# Recognition of aminopyrimidine aminohydrolase by a nanobody

The target was aminopyrimidine aminohydrolase.

Target sequence: MRTTQRLYEAAHPIWEQCHDHPFVRGIGDGSLDLEKFRWFLLQDYLYLFDYARVFAYGVVKARDPGLMRTFSANVDAILGGEMKVHRAYMARLGITEEQVFSVQPALSNLSYTHYMLSCAAAGGPAEIIAAILSCSWSYAEIGTRLAAIPGAADHPFYGEWIRSYAGEDYQKTNDALVELMDTLAESCTEAEYQRLEEIFVNCSRYELGFWEMAWTLER

Starting nanobody sequence: DVQLVESGGGLVQPGGSLRLSCVASGFSMRYFVMGWVRQAPGKGLEWVSDIRLAGGSYYADSVKGRFAISRDNAKNTLYLQMNRLKPEDTAVYYCARHSLTIFPDKGDEIDIAGQGTQVTVSS

This is the structural model for those sequences.
Amino acid sequence: MRTTQRLYEAAHPIWEQCHDHPFVRGIGDGSLDLEKFRWFLLQDYLYLFDYARVFAYGVVKARDPGLMRTFSANVDAILGGEMKVHRAYMARLGITEEQVFSVQPALSNLSYTHYMLSCAAAGGPAEIIAAILSCSWSYAEIGTRLAAIPGAADHPFYGEWIRSYAGEDYQKTNDALVELMDTLAESCTEAEYQRLEEIFVNCSRYELGFWEMAWTLER
Amino acid sequence: DVQLVESGGGLVQPGGSLRLSCVASGFSMRYFVMGWVRQAPGKGLEWVSDIRLAGGSYYADSVKGRFAISRDNAKNTLYLQMNRLKPEDTAVYYCARHSLTIFPDKGDEIDIAGQGTQVTVSS
Repeated sequence: MRTTQRLYEAAHPIWEQCHDHPFVRGIGDGSLDLEKFRWFLLQDYLYLFDYARVFAYGVVKARDPGLMRTFSANVDAILGGEMKVHRAYMARLGITEEQVFSVQPALSNLSYTHYMLSCAAAGGPAEIIAAILSCSWSYAEIGTRLAAIPGAADHPFYGEWIRSYAGEDYQKTNDALVELMDTLAESCTEAEYQRLEEIFVNCSRYELGFWEMAWTLER
Repeated sequence: DVQLVESGGGLVQPGGSLRLSCVASGFSMRYFVMGWVRQAPGKGLEWVSDIRLAGGSYYADSVKGRFAISRDNAKNTLYLQMNRLKPEDTAVYYCARHSLTIFPDKGDEIDIAGQGTQVTVSS
């Protein structure tokens, strides 16, 4: 069985809770309270800076120059590409950069990002991708499921979010990350696999906690 | 040095075949989506084919069924088997390494390409 198939099966029950979470369903049916989505955006913006730092650990830890390049390219892609989508939504909601930088990460956000950074500092490229992939892959599934809801992808506000993660470019990139995970874990021992699974599952639990943080407006 | 070096181009009659090779050095090809793009005289770059890390392959409609992409990670080499060649396949063919980014703001971004190999299909 491929490493990512094992990882998927381990995380799947948690991802089903994410799909059923009222925040995620609210994006899909258009009912999500804008104040909850606003809080999500602010927290996710802060999260993405640390997410980029996790990829920067990949540059430090990788030995293959091409893999170093991959990690470096993702630092830039996160800071440029994802921030662009966030900035577009922030502009639509009237959120200023001053307001963003006055916000502190909620406890669930802080715990999640520091867990990922700790894993990256202690491990190598495989551990780093395991931490990152749980977020990327979960979003790819959420996007796909929400886009299947009639009218959801055409919603005048939430449709853009759905299309971003259901889109062919995001899906192809996530598929390649899944394959990279299998490549990096190709020769791992069972003990090393169990460490990768621990990281992947814990990050999936943090994903669920992030939806709950946004839903409850956690500070 | 990070390099992609293509070979196998040449002059061939319509209906003929060629096999292009691309040897990568300075990085391990197994970590990347690899592909072929081409540039016909006076035209822009045209996507031809990609092959994923696990070997899944994708083709432009104009070459589907005639071209076959493959990889040998142990030799760090990418191949393009081109069959039933047509005059419109005349181009410089470039081996390409794709950027693997989780937020593909730029779409299928090529981060490194080779020098190219000329394929000419003419009577």

Every structure and outcome described here was computed, and none rests on a binding measurement.

## The CDR3 loop

Round 1 introduced p.Ser99Thr/p.Pro104Asp/p.Asp105Gly into the binder's CDR3 (numbering is sequential along each chain). The variant was far inferior by the score to the starting design, which served as the reference, the best design so far. Pro104 had rested against target Tyr170 and Asp105 had formed a salt bridge with target Lys84, while Ser99 had no stable partner. The variant could not be placed reliably, perhaps because it gave up both a rigid ring and an ion pair.

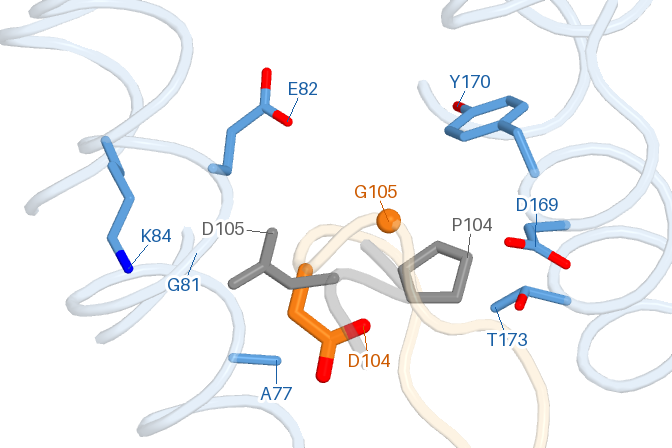
Binder substitutions p.Pro104Asp/p.Asp105Gly near target Lys84 and Tyr170, with old side chains in gray, new ones in orange and target residues in blue. Throughout, dashed lines are the polar contacts of just the one model drawn; only those that persist from model to model count as bonds in the text.

In round 2, p.Gly107Ala was predicted to impair binding severely. Binder Gly107 had made no lasting contact, yet the alanine variant had no dependable binding mode. The contacts did not explain this, although glycine may permit a loop shape that alanine disfavors.

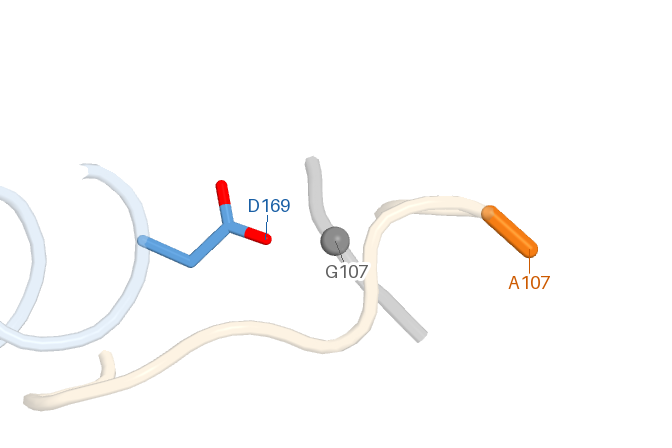
Binder substitution p.Gly107Ala, overlaid on the reference pose, near target Asp169.

## CDR2 and its neighboring loops

Round 3 combined p.Leu53Ile/p.Thr101Val/p.Pro104Leu, and the predicted effect was strongly negative. In the reference, Leu53 of CDR2 lay against target Glu179 and Leu180. Thr101 met target Ala73, Asn74 and Ala77 and made a backbone hydrogen bond to target Thr173, while Pro104 touched target Tyr170. No convincing complex emerged. Loss of the proline, shared with round 1, was a possible cause, but neither round isolated it.

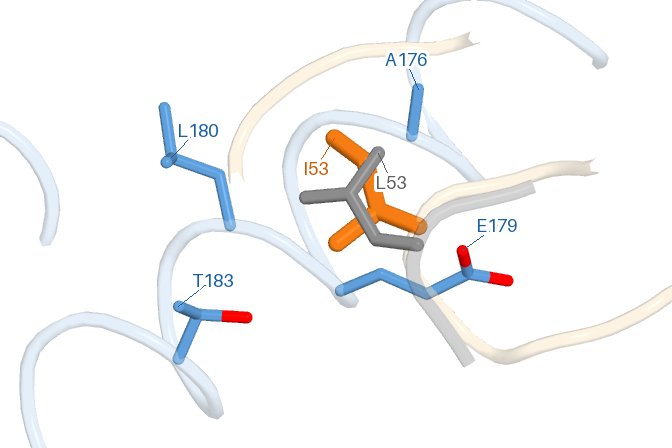
Binder substitution p.Leu53Ile, overlaid on the reference pose, beside target Glu179 and Leu180.

With p.Ser28Thr/p.Leu53Tyr, round 4 produced a much poorer predicted binder. Ser28 in CDR1 had made a backbone hydrogen bond to target Asp64, and Leu53 another to target Glu179. The variant's position on the target was uncertain. A tyrosine ring may have been too bulky for the space against the helix, though the threonine could also have contributed.

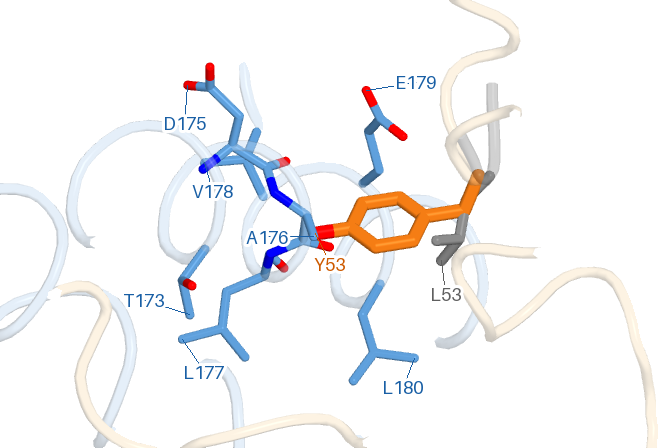
Binder substitution p.Leu53Tyr, overlaid on the reference pose, near target Ala176, Glu179 and Leu180.

Round 5 tested p.Ala54Lys, which was predicted to improve binding. Binder Ala54 had reached only target Glu179, through packing and a backbone hydrogen bond. Lysine kept both, extended along target Asp182 and Thr183, and formed a salt bridge with target Glu186. A long aliphatic chain ending in a positive charge appeared well matched to this acidic helix face. The variant became the reference.

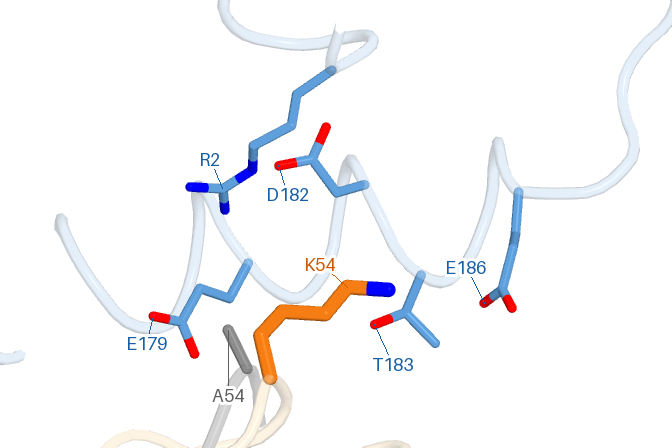
Binder substitution p.Ala54Lys with target Glu179, Asp182, Thr183 and Glu186.

## CDR3 among the target helices

In round 6, p.Leu53Ile/p.Thr101Val/p.Ile102Leu was superior by the score. Binder Ile53 preserved the contacts of leucine. Val101 stayed against target Ala73 and made a backbone hydrogen bond to target Thr173 that the reference lacked. Residue 102 kept its backbone bond to target Asn74, but shifted from target Tyr51 and Phe55 to Ser136, Tyr170, Thr173 and Leu177. Binder Phe103 moved from target Met83 to Glu82.

The repacking may have helped, but no substitution could be credited alone. All three were carried forward. Since two had also appeared in round 3, suspicion there fell on p.Pro104Leu, although that variant also lacked Lys54.

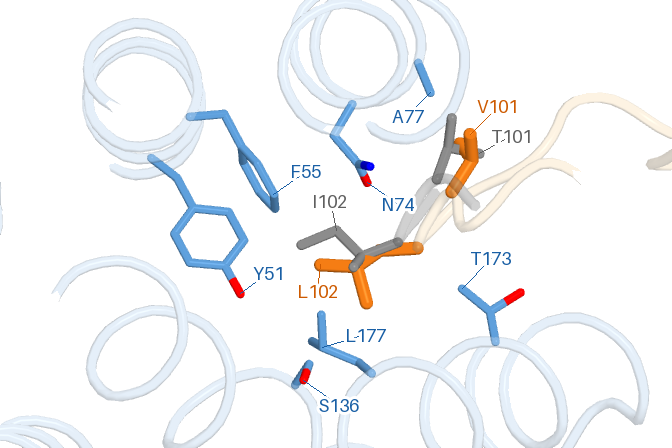
Binder substitutions p.Thr101Val/p.Ile102Leu among target Tyr51, Phe55, Asn74, Ser136, Thr173 and Leu177.

Round 7 applied p.Gly107Ala to the new reference, where it was expected to reduce affinity. Glycine had only grazed target Asp169. Alanine had no steady partner, and binder Pro104 now met that aspartate. Such small contact changes explained little, again suggesting a backbone preference for glycine.

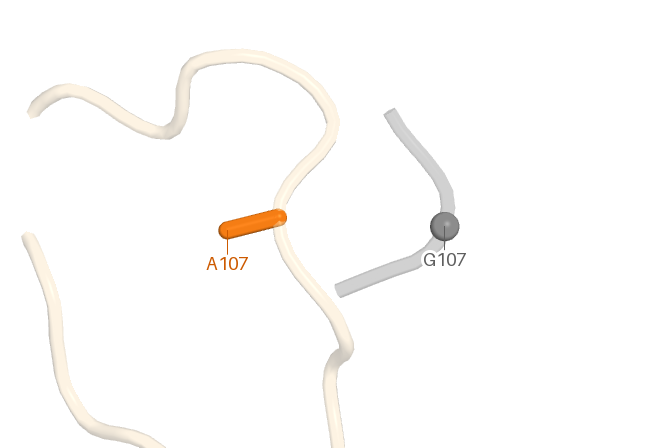
Binder substitution p.Gly107Ala, with the reference overlaid on the new pose and no target residue near enough to be drawn.

For p.Lys54Arg/p.Val101Thr/p.Leu102Asn in round 8, the predicted effect was large and negative. Binder Lys54 had paired with target Glu186, Val101 had touched target Ala73, and Leu102 had lain against target residues including Tyr170 and Leu177. The variant found no reliable orientation. Arginine conserved the charge and threonine had been accommodated before, so a polar amide in leucine's largely nonpolar site was the likeliest, though unproven, cause.

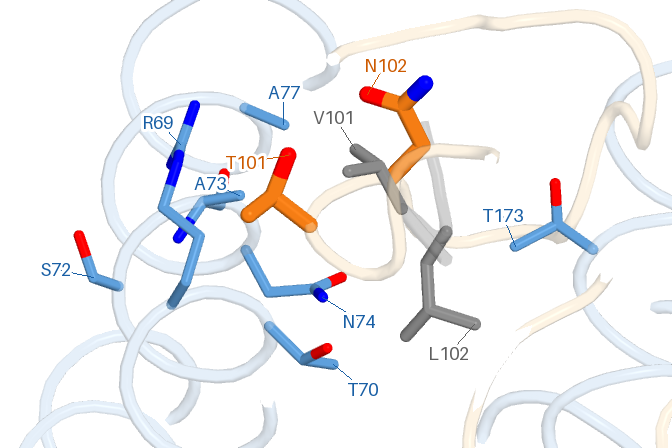
Binder substitutions p.Val101Thr/p.Leu102Asn, overlaid on the reference pose, near target Ala73, Asn74 and Thr173.

Round 9, p.Lys106Ser, left predicted binding essentially unchanged. Binder Lys106 had no persistent contact, and serine merely brushed target Glu82, which binder Phe103 ceased to lean on. Position 106 seemed to contribute little, and the reference kept its lysine.

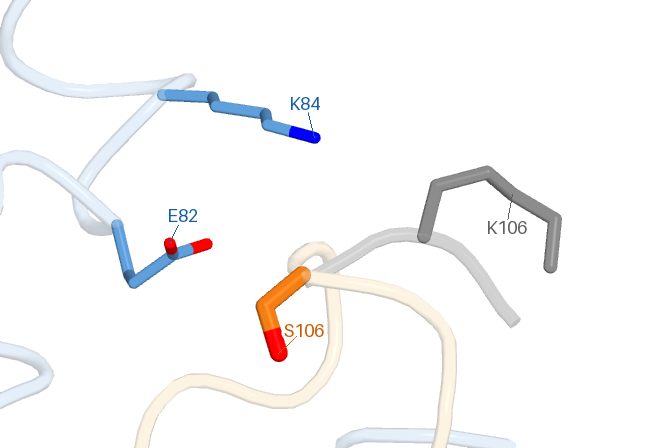
Binder substitution p.Lys106Ser near target Glu82 and Lys84.

In round 10, p.Phe103Asn gave a far poorer predicted binder. The phenyl ring had lain against Glu82 in a target loop, and without it no trustworthy complex was obtained. As a lone substitution, this showed the importance of binder Phe103, probably as a broad nonpolar surface that a small amide could not supply.

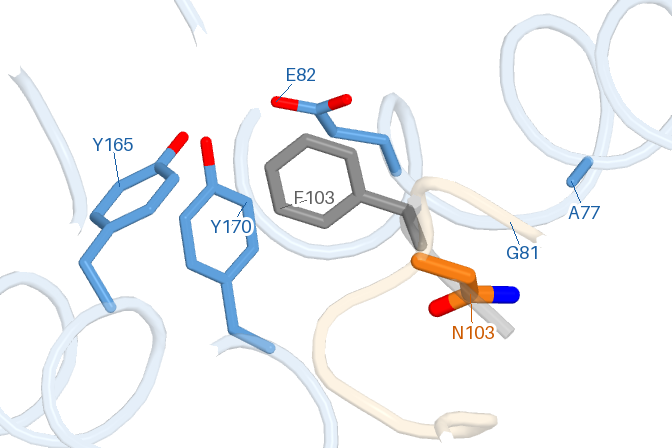
Binder substitution p.Phe103Asn with target Ala77, Glu82, Tyr165 and Tyr170.

## CDR1 and CDR2 along the acidic helix

Round 11 introduced p.Arg30Ser/p.Arg52Lys/p.Lys54Asn and was expected to reduce affinity greatly. In the reference, binder Arg30 and Lys54 both formed salt bridges with target Glu186, and Arg52 formed one with target Glu179. The variant could not be positioned with confidence. Neutralizing both partners of Glu186 while shortening the partner of Glu179 plausibly undid the charge complementarity.

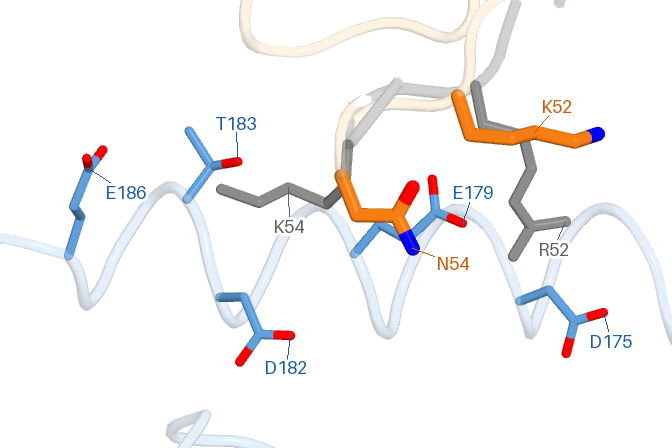
Binder substitutions p.Arg52Lys/p.Lys54Asn facing target Asp175, Glu179, Asp182 and Glu186.

The variant of round 12, p.Tyr31Phe/p.Arg52Lys, was inferior by the score. Phe31 retained tyrosine's contacts with target Asp64, Leu67, Leu180, Thr183 and Leu184, whereas Lys52 lost the salt bridge and scarcely reached target Glu179. New contacts of binder Ser28 with target Asp64, and of binder Pro104 with target Asp169, did not compensate. This pointed to the longer reach of arginine, without excluding a role for the tyrosine hydroxyl.

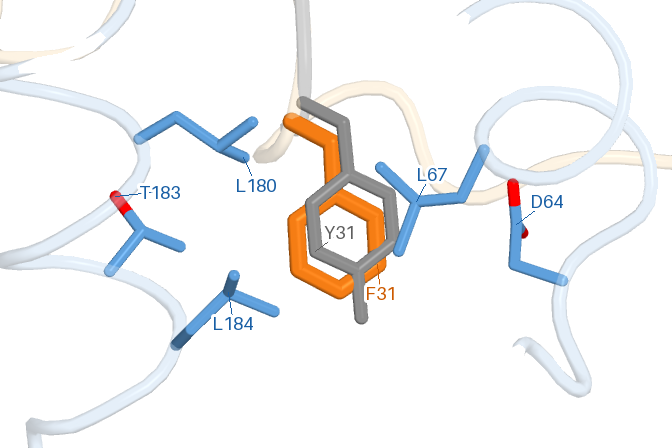
Binder substitution p.Tyr31Phe among target Asp64, Leu67, Leu180, Thr183 and Leu184.

## The rim near target Lys172

Round 13 tested p.Ser57Ala/p.Asp108Asn, and the predicted effect was positive. Binder residue 57 had no stable contact in either form. Asp108 had skimmed target Thr173, and Asn108 lightly touched target Lys172 and Ala176 as well. Elsewhere, binder Phe103 traded target Glu82 for Met83, binder Asp105 settled against target Lys84, and binder Leu102 left target Ser136.

These contacts offered no clear explanation, though removing a negative charge near an acidic surface may have helped. Both substitutions entered the reference.

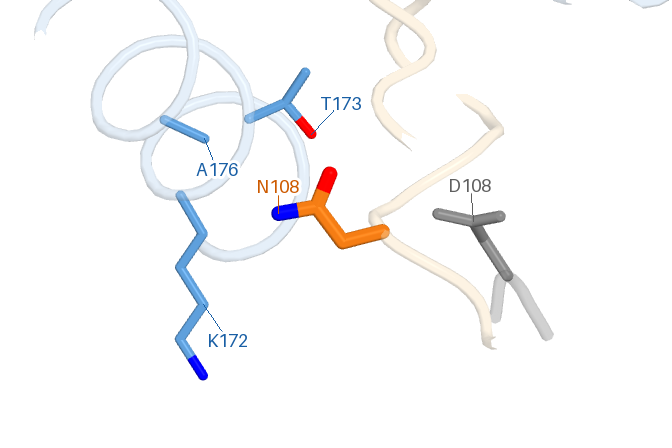
Binder substitution p.Asp108Asn near target Lys172, Thr173 and Ala176, with the reference overlaid on the new pose.

## The nonpolar center

In round 14, p.Leu100Asp was predicted to impair binding sharply. Binder Leu100 had spanned two helices, touching target Thr70 on one and Thr173, Ala176 and Leu177 on the other, with a backbone hydrogen bond to target Asn74. No credible binding mode remained, consistent with the cost of burying a carboxylate in place of a hydrocarbon.

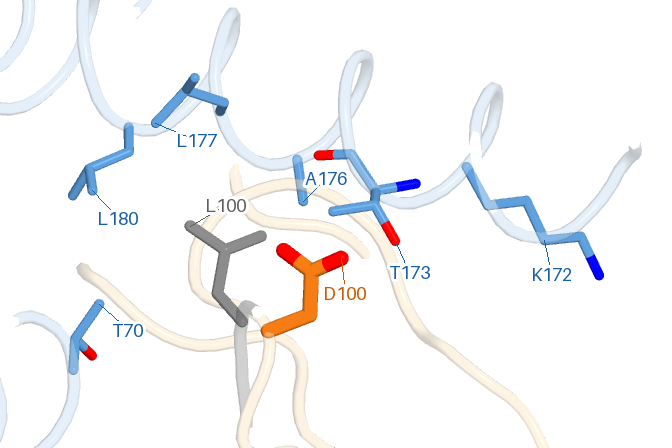
Binder substitution p.Leu100Asp, overlaid on the reference pose, among target Thr70, Thr173, Ala176 and Leu177.

Round 15 combined p.Phe32Thr/p.Val101Phe/p.Gly107Arg and was greatly inferior by the score. Thr32 lost phenylalanine's contact with target Gly66, and Arg107 found no partner where glycine had grazed target Thr173. Phe101 kept target Ala73 and added Ala77 and a backbone bond to Thr173.

Binder Arg52 and Tyr58 gained contacts with target Asp175 and Lys172, respectively, and binder Asp111 formed a salt bridge with target Arg69. However, binder Tyr31 lost target Leu67, and binder Leu100 lost target Thr173 and Leu177. Peripheral gains apparently could not replace central packing.

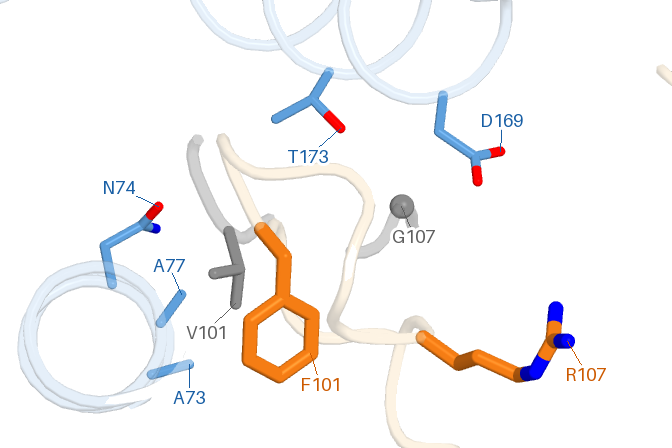
Binder substitutions p.Val101Phe/p.Gly107Arg with target Ala73, Ala77, Asp169 and Thr173.

The substitutions of round 16, p.Ile53Asn/p.Phe103Ser, were expected to reduce affinity substantially. Binder Ile53 had covered target Glu179 and Leu180, and Phe103 had nestled against target Ala77, Ile78 and Met83. The modelled complex was unreliable, probably because nonpolar packing gave way to polar groups, though the two effects could not be separated.

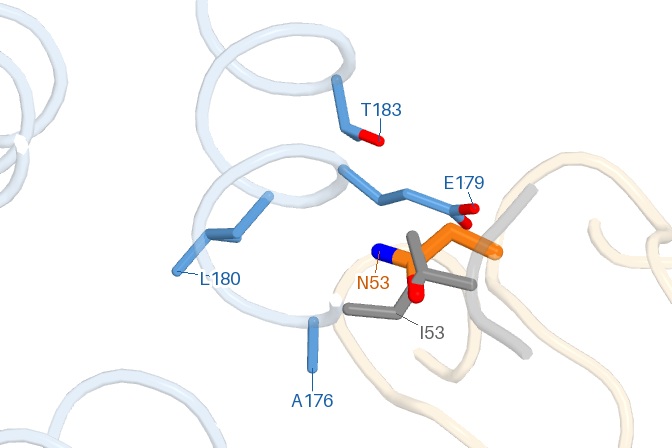
Binder substitution p.Ile53Asn beside target Ala176, Glu179, Leu180 and Thr183.

Round 17 tested p.Phe103Leu, which yielded a much poorer predicted binder. Although leucine is chemically suited to target Ala77, Ile78 and Met83, the variant had no well-defined placement. Together with round 10, this suggested that binder position 103 needed the size or flatness of the ring as well as hydrophobicity.

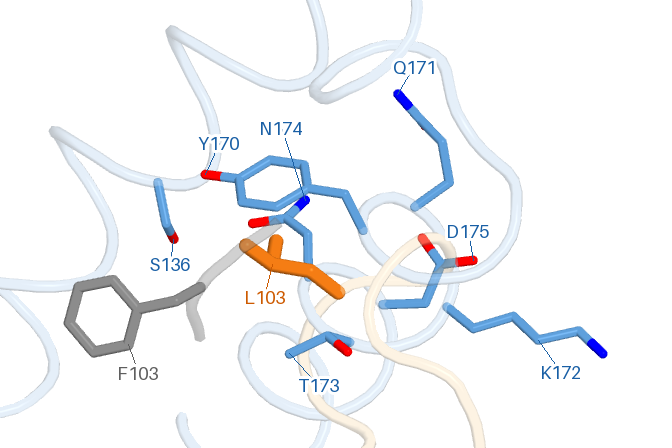
Binder substitution p.Phe103Leu, overlaid on the reference pose, near target Ser136, Tyr170 and Thr173.

## The interface as a whole

The best design came from round 13 and carried p.Leu53Ile/p.Ala54Lys/p.Ser57Ala/p.Thr101Val/p.Ile102Leu/p.Asp108Asn. It was far superior to the starting nanobody by the score, and its interface was predicted with confidence.

Final nanobody sequence: DVQLVESGGGLVQPGGSLRLSCVASGFSMRYFVMGWVRQAPGKGLEWVSDIRIKGGAYYADSVKGRFAISRDNAKNTLYLQMNRLKPEDTAVYYCARHSLVLFPDKGNEIDIAGQGTQVTVSS

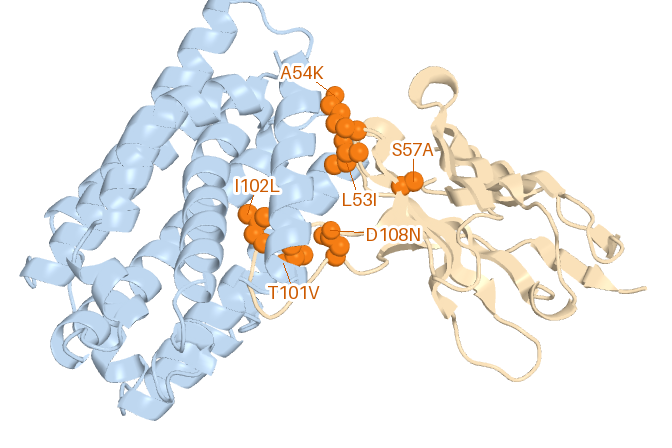
The final complex, with the target in pale blue, the binder in pale orange and side chains that differ from the start as orange spheres.

The predictions favored a nonpolar CDR3 segment set among the target helices, with backbone hydrogen bonds to target Asn74. This meant leucine at binder positions 100 and 102, a compact valine at 101 and phenylalanine at 103. Binder Tyr31 and Ile53 extended the packing around target Leu180, and binder Phe32 covered target Gly66.

Along the acidic helix, they favored long cationic side chains, with binder Arg52 facing target Glu179 and binder Arg30 and Lys54 facing target Glu186. Lys54 was the only gain traced to a single substitution. Further along CDR3, they favored keeping Gly107, and probably Pro104 against target Tyr170 and Asp105 beside target Lys84, whereas position 106 tolerated serine.

The clearest things to avoid in the binder were a negative charge at 100, a smaller nonaromatic side chain at 103, and even an added methyl group at 107. Combined substitutions also argued, less directly, against polar residues at 53 and 102 and against weakening the basic cluster.